# Fitting a helical minibinder to a bacterial protein-tyrosine-phosphatase

This site on a bacterial protein-tyrosine-phosphatase mixes acidic side chains with aromatic rings, many of them on loops. Carboxylates are costly to take out of water without a polar partner, whereas rings generally benefit from being covered. A binder has to meet both demands on one surface.

Target sequence: MIRVLFICHGSICRSPMAKYVLQDMVEKRGIAQEFYIDCAAMTYEEIGNPVYPPVRQLLNEKGIDCSGYGARHVRRDEYRDFDYIIGMDAENMHDLSHEFGPDPDNKIFRLLDFTDRPRDIDDPWYTRKFDICYNDVLRGCEGLLKHLGY

The starting binder has 68 residues and three helices, with this sequence: DERRLRRMLELIRRLILAWRRGDYERHHELRLELRRRYGPFYRRIMDGRSRMHRLFLRYFAEIMREVR

Structure prediction before any mutation:
């Protein structure tokens, strides 16, 4: 079982997008039983909220259902529950270092670092560029699967 | 200080209530206001393991009980 936790600021755009995109990818490849995939926020203001409507619409257009989702805050004791803890940008990486400390198991990563062009995924809540965010998330999830040997 | 923390948490409460009643335009405005007015302060509270962080969590828990 490979356990993946995606992290972003409010967990209504980038990290649930990554969660549902990766889940769809492993299902279509017939390997879903090898994965546990979740996401969480570094802040509190969106707790309980569903996936942000433009992201939900985009996922629905790709055939991906995200109904039943509610944003949650990350817990410190979850460090041991995941093999990969993956932020989206430098702000997330900063927040993760404060939440989890020195990362003794070396499991904290930035999503696009799994690709040949590492960079941040900007928060589409502010940029309004949801298609760019989706393409970045897809590239990152494909890079992660390749890293894992899939 | 604690007074500023309470003002920030009142803004968070209003943001949560706006979303729950379907007032997404108001939610959007309040979330931008939270970042503009309290962004550095909120970060300092979340980064630390201070009395202010503990107070934030206590007051936030009270808000979540009130808004269900």
């Amino acid at each position: 079982m490979i356990r993946v936790l995606f992290i972003c600021h409010g967990s209504i755009c980038r990290s649930p997008m990554a969660k549902y995109v990766l889940q769809d990818m492993v299902e279509k490849r017939g390997i879903a039983q090898e994965f546990y995939i979740d996401c969480a926020a570094m802040t509190y203001e969106e707790i309980g909220n569903p996936v942000y409507p433009p992201v939900r619409q985009l996922l629905n257009e790709k055939g991906i259902d995200c109904s039943g989702y509610g944003a949650r805050h990350v817990r410190r004791d979850e460090y041991r529950d995941f093999d990969y803890i993956i932020g989206m940008d430098a702000e997330n990486m900063h927040d993760l270092s404060h939440e989890f400390g020195p990362d003794p198991d070396n499991k904290i990563f930035r999503l696009l670092d799994f690709t040949d062009r590492p960079r941040d995924i900007d928060d589409p809540w502010y940029t309004r560029k949801f298609d760019i965010c989706y393409n970045d998330v897809l590239r990152g999830c494909e890079g992660l699967l390749k890293h894992l040997g899939y | 200080d604690e007074r500023r923390l309470r003002r920030m948490l009142e803004l968070i409460r209003r943001l949560i209530l706006a979303w729950r009643r379907g007032d997404y335009e108001r939610h959007h405005e309040l979330r931008l206001e939270l970042r503009r007015r309290y962004g550095p302060f909120y970060r300092r509270i979340m980064d630390g393991r201070s009395r202010m962080h503990r107070l934030f969590l206590r007051y936030f828990a009270e808000i979540m009980r009130e808004v269900r």

All structures and binding effects described here are predicted by computation, and none is measured in a laboratory. Each variant is made from, and compared with, the best design so far, called the template.

## The acidic helix and the loop around target Asn49

Arg43→Lys changes a residue on binder helix 2 that forms salt bridges with target Glu91 and Asp95. Against the target, it makes for a better predicted binder and becomes the template. Lysine keeps both bridges and still rests against Glu91, so the contacts do not explain the gain.

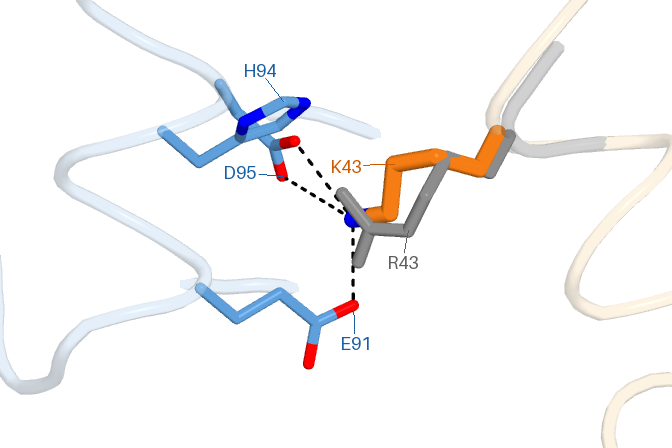
Arg43→Lys, with the old side chain in gray, the new one in orange, and target Glu91, His94 and Asp95 in blue. The close-ups each come from a single predicted structure, whose polar contacts are dashed; some don't hold up in repeat predictions, and the text doesn't count them.

Arg20→Phe replaces a helix 1 residue that only grazes target Ile47. The variant's predicted affinity, set against the template, comes out far behind. No reliable bound arrangement emerges. So slight a contact hardly explains this, though losing a positive charge near an acidic surface may contribute.

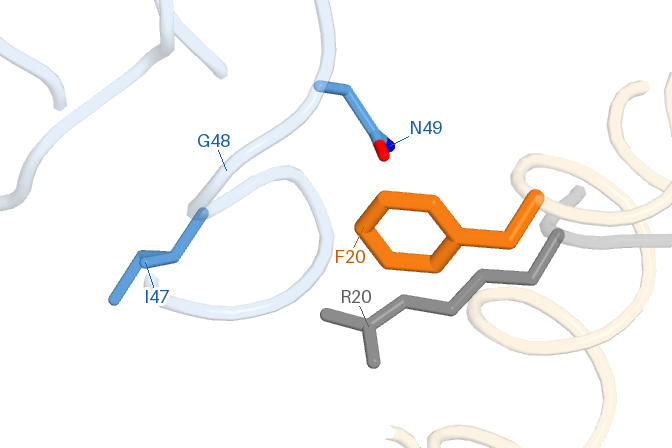
Arg20→Phe beside target Ile47, Gly48 and Asn49.

Trp19→Phe alters the neighboring binder residue, which hydrogen-bonds to target Asn49 and lies against Asn49, Pro50, Tyr52 and Pro53. Computed affinity is similar to the template's, and the mutation is not carried forward. The smaller ring gives up the hydrogen bond and Pro53, but binder Tyr24 now covers that proline, which may compensate.

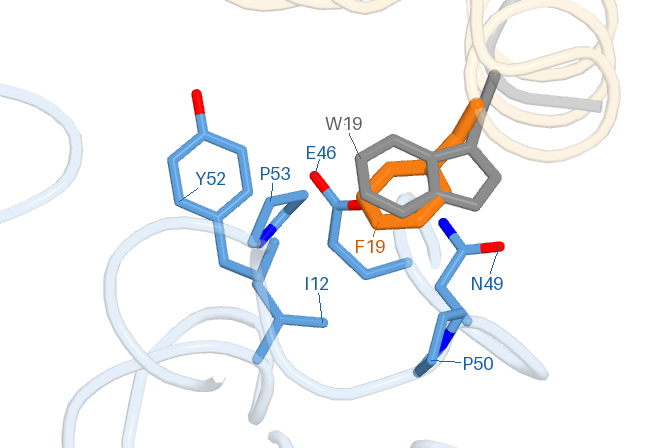
Trp19→Phe among target Asn49, Pro50, Tyr52 and Pro53.

## Along binder helix 2

Leu32→Ile reshapes a side chain that sits against target Trp125 and Tyr126. It makes for a worse binder in the prediction, so leucine stays. Isoleucine touches only Trp125, probably because branching closer to the backbone leaves less bulk within reach of the second ring.

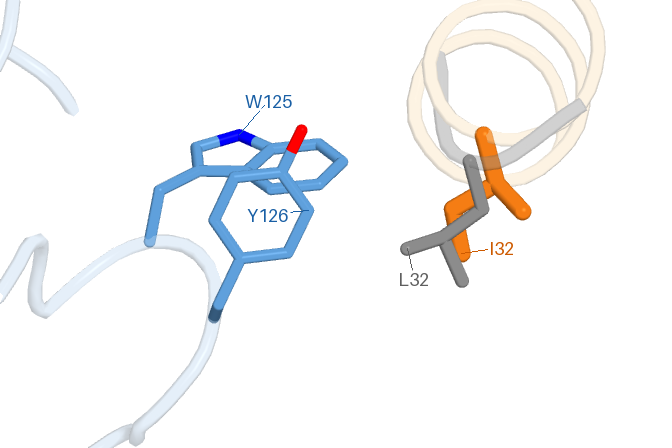
Leu32→Ile beside target Trp125 and Tyr126.

Asp47→Phe replaces a residue that hydrogen-bonds to target His94 and, through its backbone, His98, while lying near the like charge of Asp95. Its expected affinity comes out ahead of the template's, and Phe47 is adopted.

The ring contacts target Met42, Asp95, His98 and Glu99, and the backbone hydrogen-bonds to target Arg76. Binder Lys43 also settles against target Asp95, and binder Met46 against target Thr43. The gain plausibly combines relief of charge repulsion with broader packing.

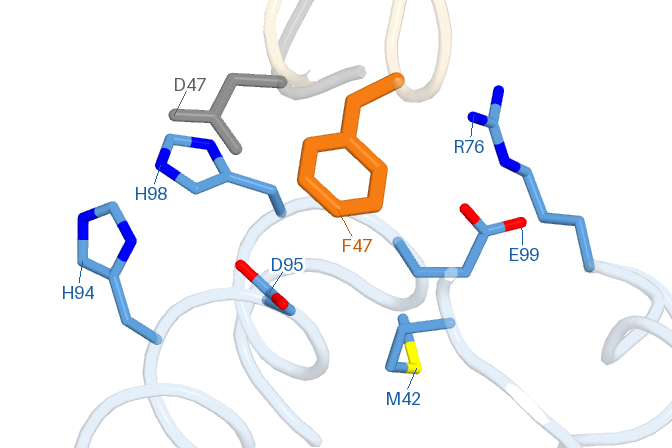
Asp47→Phe among target Met42, Arg76, His94, Asp95, His98 and Glu99.

## Around target Tyr44, His98 and Glu45

Phe56→Val changes a helix 3 residue that leans on target Tyr44. Predicted affinity is far lower than the template's, and the variant is set aside. The binder cannot be placed with confidence, suggesting that valine is too small to replace the ring against Tyr44 or within the binder's own fold.

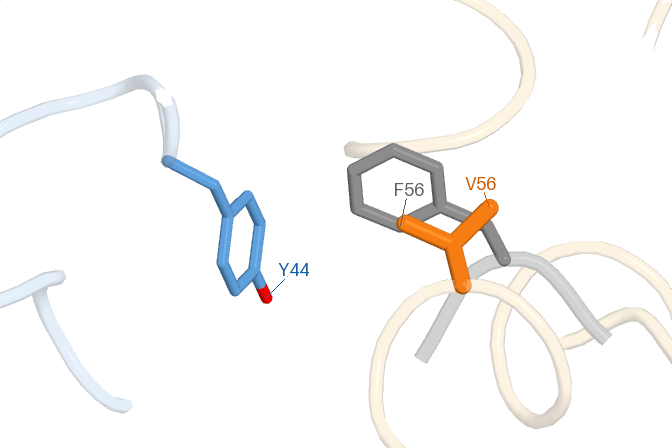
Phe56→Val beside target Tyr44.

Phe47→Pro exchanges the ring that contacts target Met42, Asp95, His98 and Glu99. Against the target, this makes for a worse modelled binder, so Phe47 remains. Proline reaches only His98, although binder Lys43 gains a hydrogen bond to target His9. Both residues are uncharged, so lost packing or proline's strain on the helix is the likelier cause.

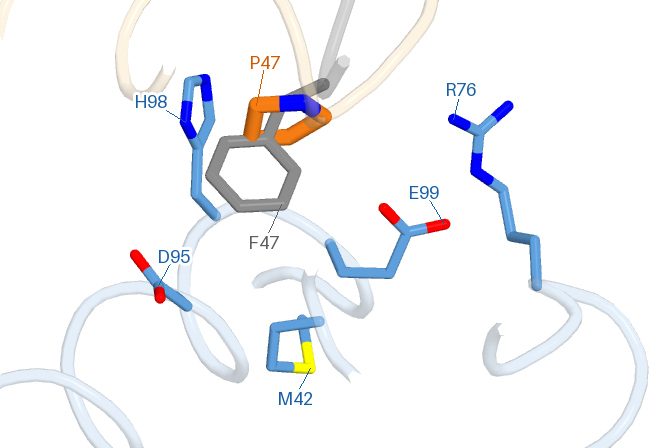
Phe47→Pro among target Met42, Arg76, Asp95, His98 and Glu99.

Leu15→Asn puts an amide on helix 1 where leucine rests against target Glu45. The computed affinity comes out behind the template's, and leucine is retained. Asparagine hydrogen-bonds to the Glu45 backbone, but among other shifts, binder Lys43 loses its packing against target Asp95 and binder Phe47 its bond to target Arg76. The new hydrogen bond may not repay the cost of stripping water from the amide.

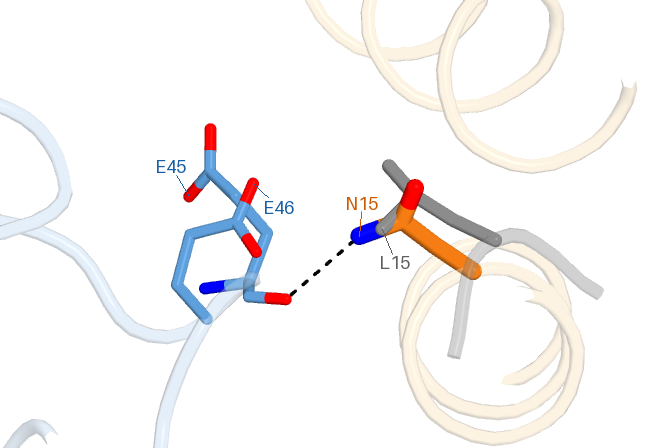
Leu15→Asn beside target Glu45 and Glu46.

Arg20→His/Phe60→Asn changes two binder helices at once: Arg20 brushes target Ile47 and Asn49, while Phe60, on helix 3, covers target Tyr44 and Ile47. Expected affinity is far lower than the template's, and neither mutation is kept. No dependable complex is predicted. Losing the ring's packing could matter, but the two effects cannot be separated.

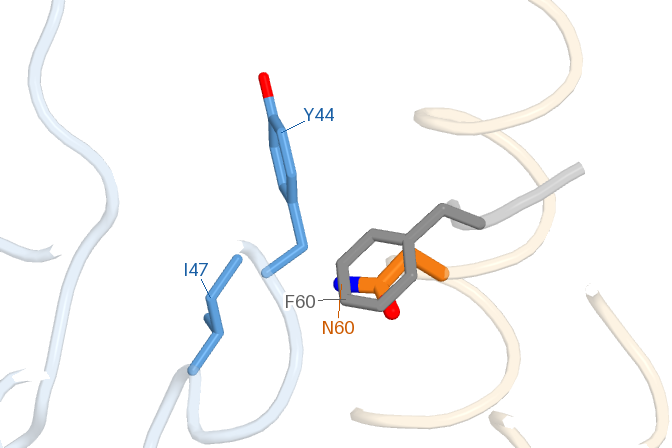
Phe60→Asn beside target Tyr44 and Ile47.

## The Glu46 and Asp123 pair and the Tyr44 patch of the target

Arg31→Tyr replaces a helix 2 residue that forms salt bridges with target Glu46 and Asp123 and lies along Trp125. It makes for a worse predicted binder and is dropped. Tyrosine keeps Trp125, touches target Glu45 and hydrogen-bonds to target His9, but these contacts apparently cannot replace a positive charge shared between two carboxylates.

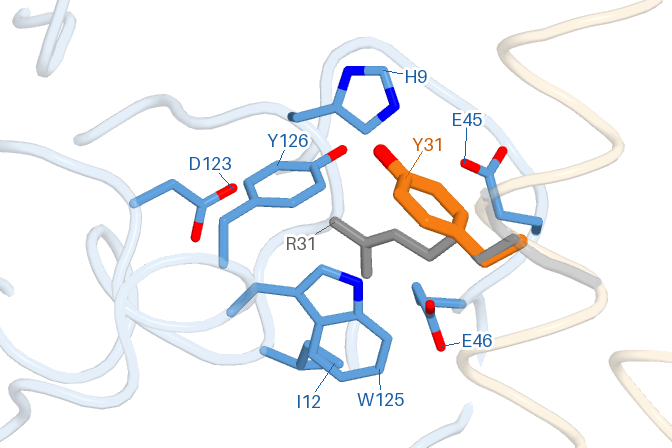
Arg31→Tyr among target His9, Glu45, Glu46, Asp123 and Trp125.

Phe56→Asp puts a carboxylate in place of the ring that meets target Tyr44. Set against the template, its modelled affinity comes out far behind, and Phe56 stays. The binder finds no convincing placement, perhaps because a short, charged side chain suits neither the aromatic contact nor the acidic surroundings.

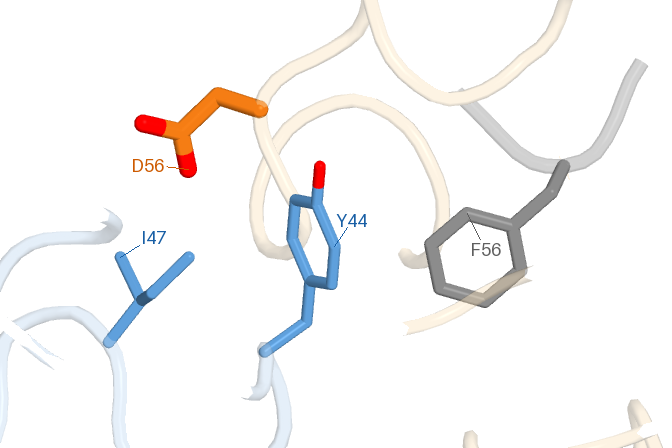
Phe56→Asp, laid onto the template's pose, beside target Tyr44 and Ile47.

Arg31→Met substitutes a flexible, neutral chain for the arginine that pairs with target Glu46 and Asp123 and touches Trp125. Predicted affinity is lower than the template's, so arginine remains. Methionine contacts target Glu45 and Trp125, and binder Arg35 gains hydrogen bonds to target His9 and Tyr126. The missing salt bridges are again the likely cost.

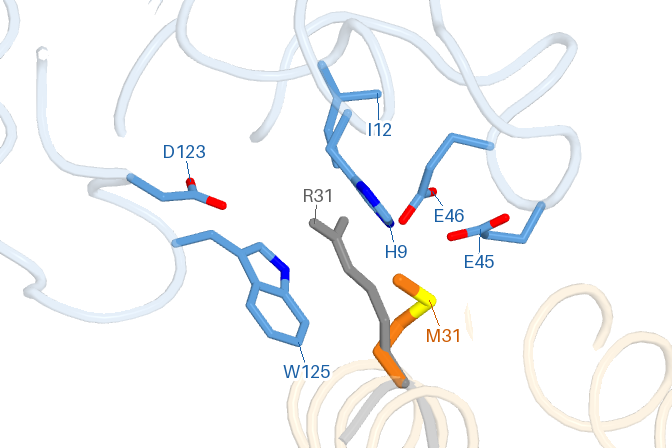
Arg31→Met among target Glu45, Glu46, Asp123 and Trp125.

Phe56→Ile offers target Tyr44 a branched aliphatic neighbor in place of a ring. This makes for a far worse binder by computation, and the template is unchanged. As with valine, no trustworthy complex results, which suggests that hydrophobicity alone is insufficient here.

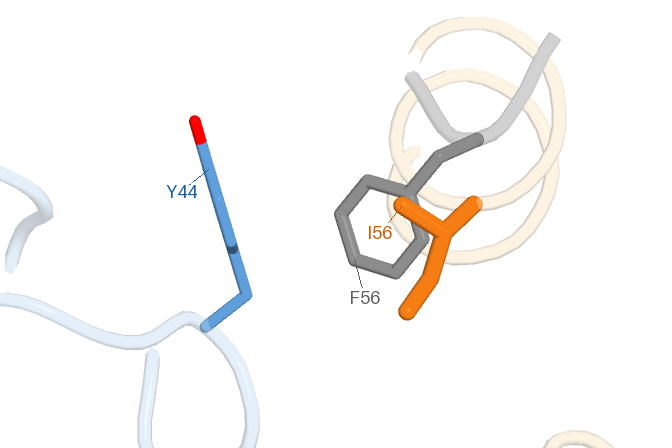
Phe56→Ile beside target Tyr44.

His27→Phe/Phe60→Trp alters a helix 2 histidine that hydrogen-bonds to target Glu46 and touches Trp125, along with the ring covering target Tyr44 and Ile47. The pair's predicted affinity comes out far behind the template's, and both are discarded. The binding geometry is left uncertain. A lost hydrogen bond, crowding by the larger indole, or both could be responsible.

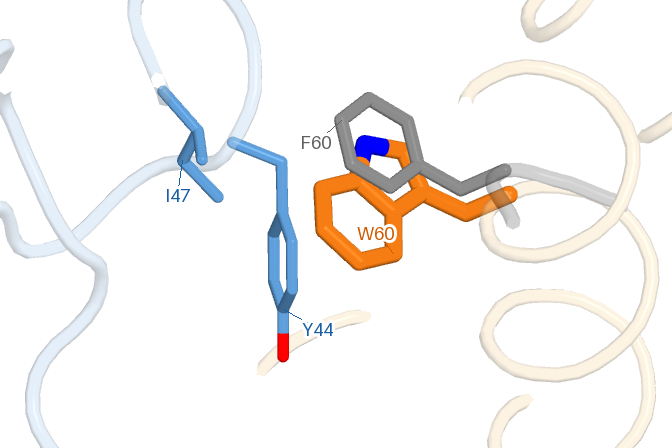
Phe60→Trp beside target Tyr44 and Ile47.

## Along the target from Thr43 to Pro53

Trp19→Phe/Tyr24→Phe changes the indole that spans target Asn49, Pro50, Tyr52 and Pro53, plus a helix 2 tyrosine with no consistent target contact. Computed affinity is higher than the template's, and both mutations are carried forward.

Binder Phe19 contacts target Ile12, Asn49, Pro50 and Tyr52, while binder Phe24 covers Tyr52 and Pro53. Binder Arg20 gains hydrogen bonds to target Asn49 and the Ile47 backbone. Trp19→Phe alone is neutral on an earlier template, so the gain may come from Phe24 or from the two rings sharing this surface.

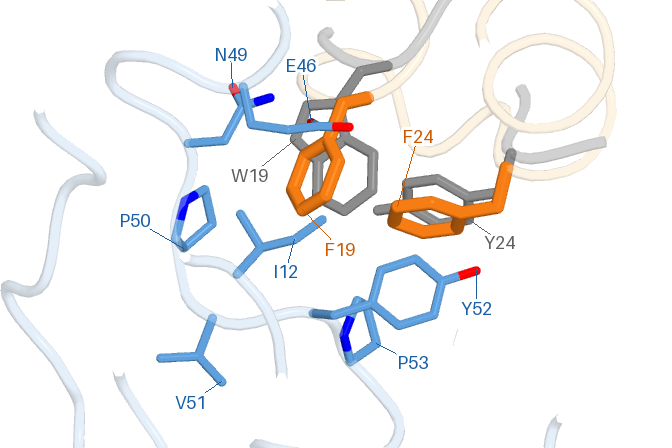
Trp19→Phe/Tyr24→Phe among target Ile12, Asn49, Pro50, Tyr52 and Pro53.

Met46→Ile changes a helix 2 residue lying against target Thr43 and Tyr44. Against the target, it makes for a better modelled binder and joins the template. Isoleucine touches the same two residues, while elsewhere binder His28 gains a hydrogen bond to target Arg128. The local contacts offer no explanation, though a less flexible side chain may lose less entropy on binding.

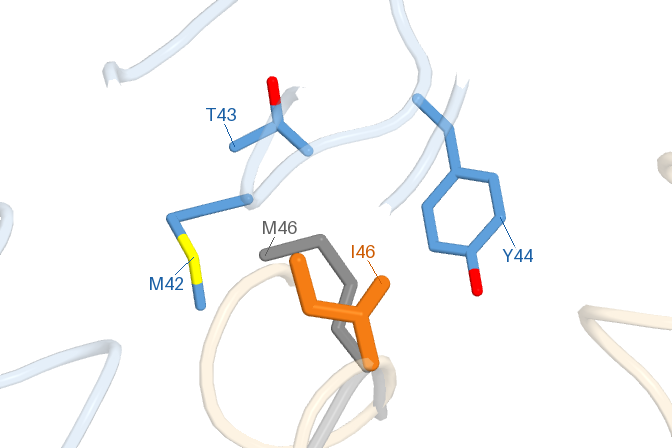
Met46→Ile beside target Met42, Thr43 and Tyr44.

Arg31→Val shortens the side chain that bridges target Glu46 and Asp123 and rests on Trp125. Its expected affinity comes out behind the template's, so Arg31 stays. Valine keeps only Trp125, and binder Arg20 and Tyr42 each lose a hydrogen bond to the target backbone. Tyrosine, methionine and valine all preserve the Trp125 contact, pointing to charge as the missing ingredient.

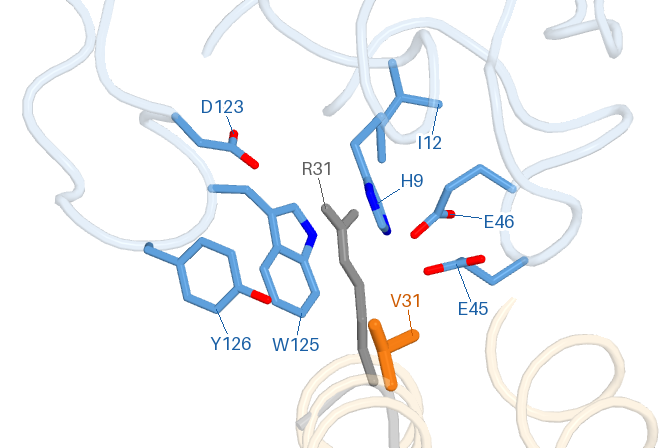
Arg31→Val among target Glu46, Asp123 and Trp125.

Phe56→Tyr adds a hydroxyl to the ring that meets target Tyr44. Predicted affinity is far lower than the template's, and phenylalanine is retained. The ring still touches Tyr44, but binder Tyr42 loses its hydrogen bonds to target Glu45, which now pairs with binder Arg31. The hydroxyl may disturb a closely fitted nonpolar patch, although the contacts only partly explain so large a loss.

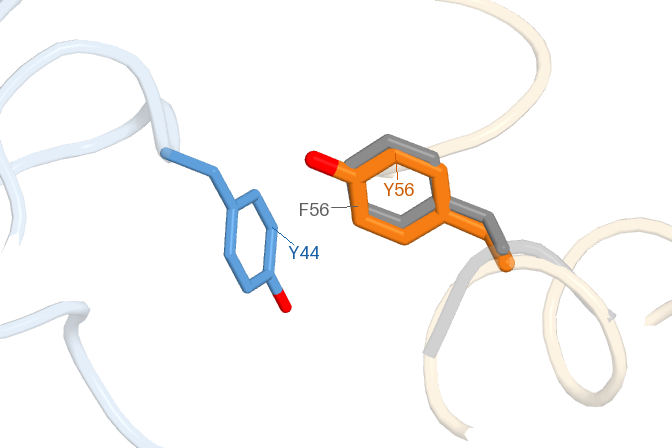
Phe56→Tyr beside target Tyr44.

Phe24→Val replaces the ring resting on target Pro53. It makes for a worse predicted binder and is not adopted. Valine only skims target Tyr52, and binder His28 loses its bond to target Arg128. The shorter side chain probably cannot reach the proline, whose ring is a good partner for an aromatic face.

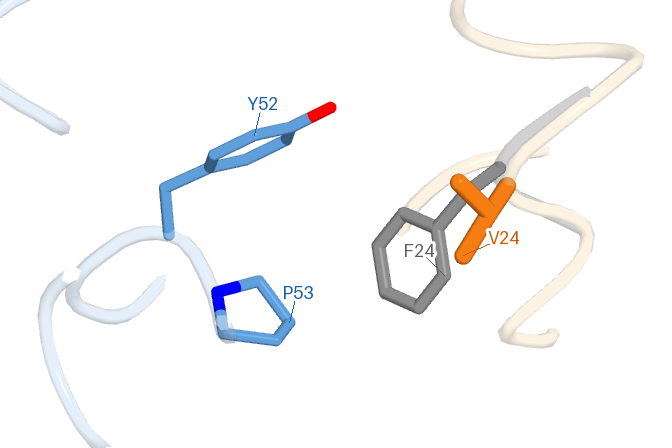
Phe24→Val beside target Tyr52 and Pro53.

## The whole interface

The best design carries Trp19→Phe/Tyr24→Phe/Arg43→Lys/Met46→Ile/Asp47→Phe. It is predicted to bind far better than the starting design, and its interface is modelled with confidence.

Final sequence: DERRLRRMLELIRRLILAFRRGDFERHHELRLELRRRYGPFYKRIIFGRSRMHRLFLRYFAEIMREVR

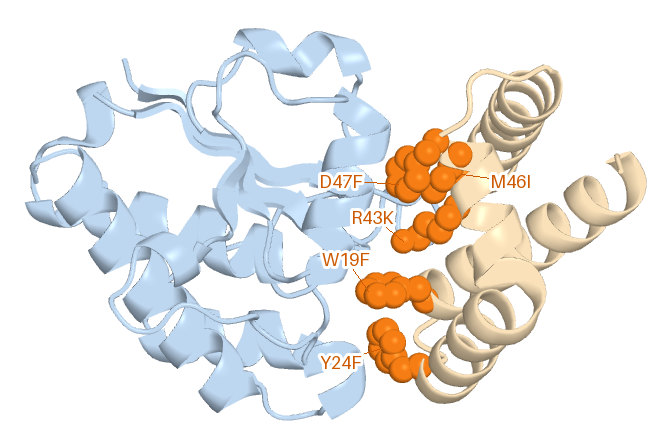
The final complex, with the target in pale blue, the binder in pale orange, and side chains that differ from the start as orange spheres.

The predictions favor a fitted nonpolar cluster around target Tyr44, built from binder Ile46, Phe56, Leu57 and Phe60. Position 56 is especially demanding, with valine, isoleucine, aspartate and even tyrosine all faring far worse. Phe60 looks worth keeping too, although it is changed only alongside other mutations.

For the target's carboxylates, they favor positive partners: binder Arg31 between target Glu46 and Asp123, and binder Lys43 beside target Glu91 and Asp95. They also favor phenylalanine at binder position 47, near target Met42 and His98, and at binder positions 19 and 24 together, over the target's Pro50 to Pro53 stretch. Leucine is preferred at binder positions 15 and 32, and arginine at 20.

The predictions argue against placing an acid near target Asp95, neutralizing binder position 31, shrinking the binder's phenylalanines, or trading established packing and salt bridges for an isolated hydrogen bond.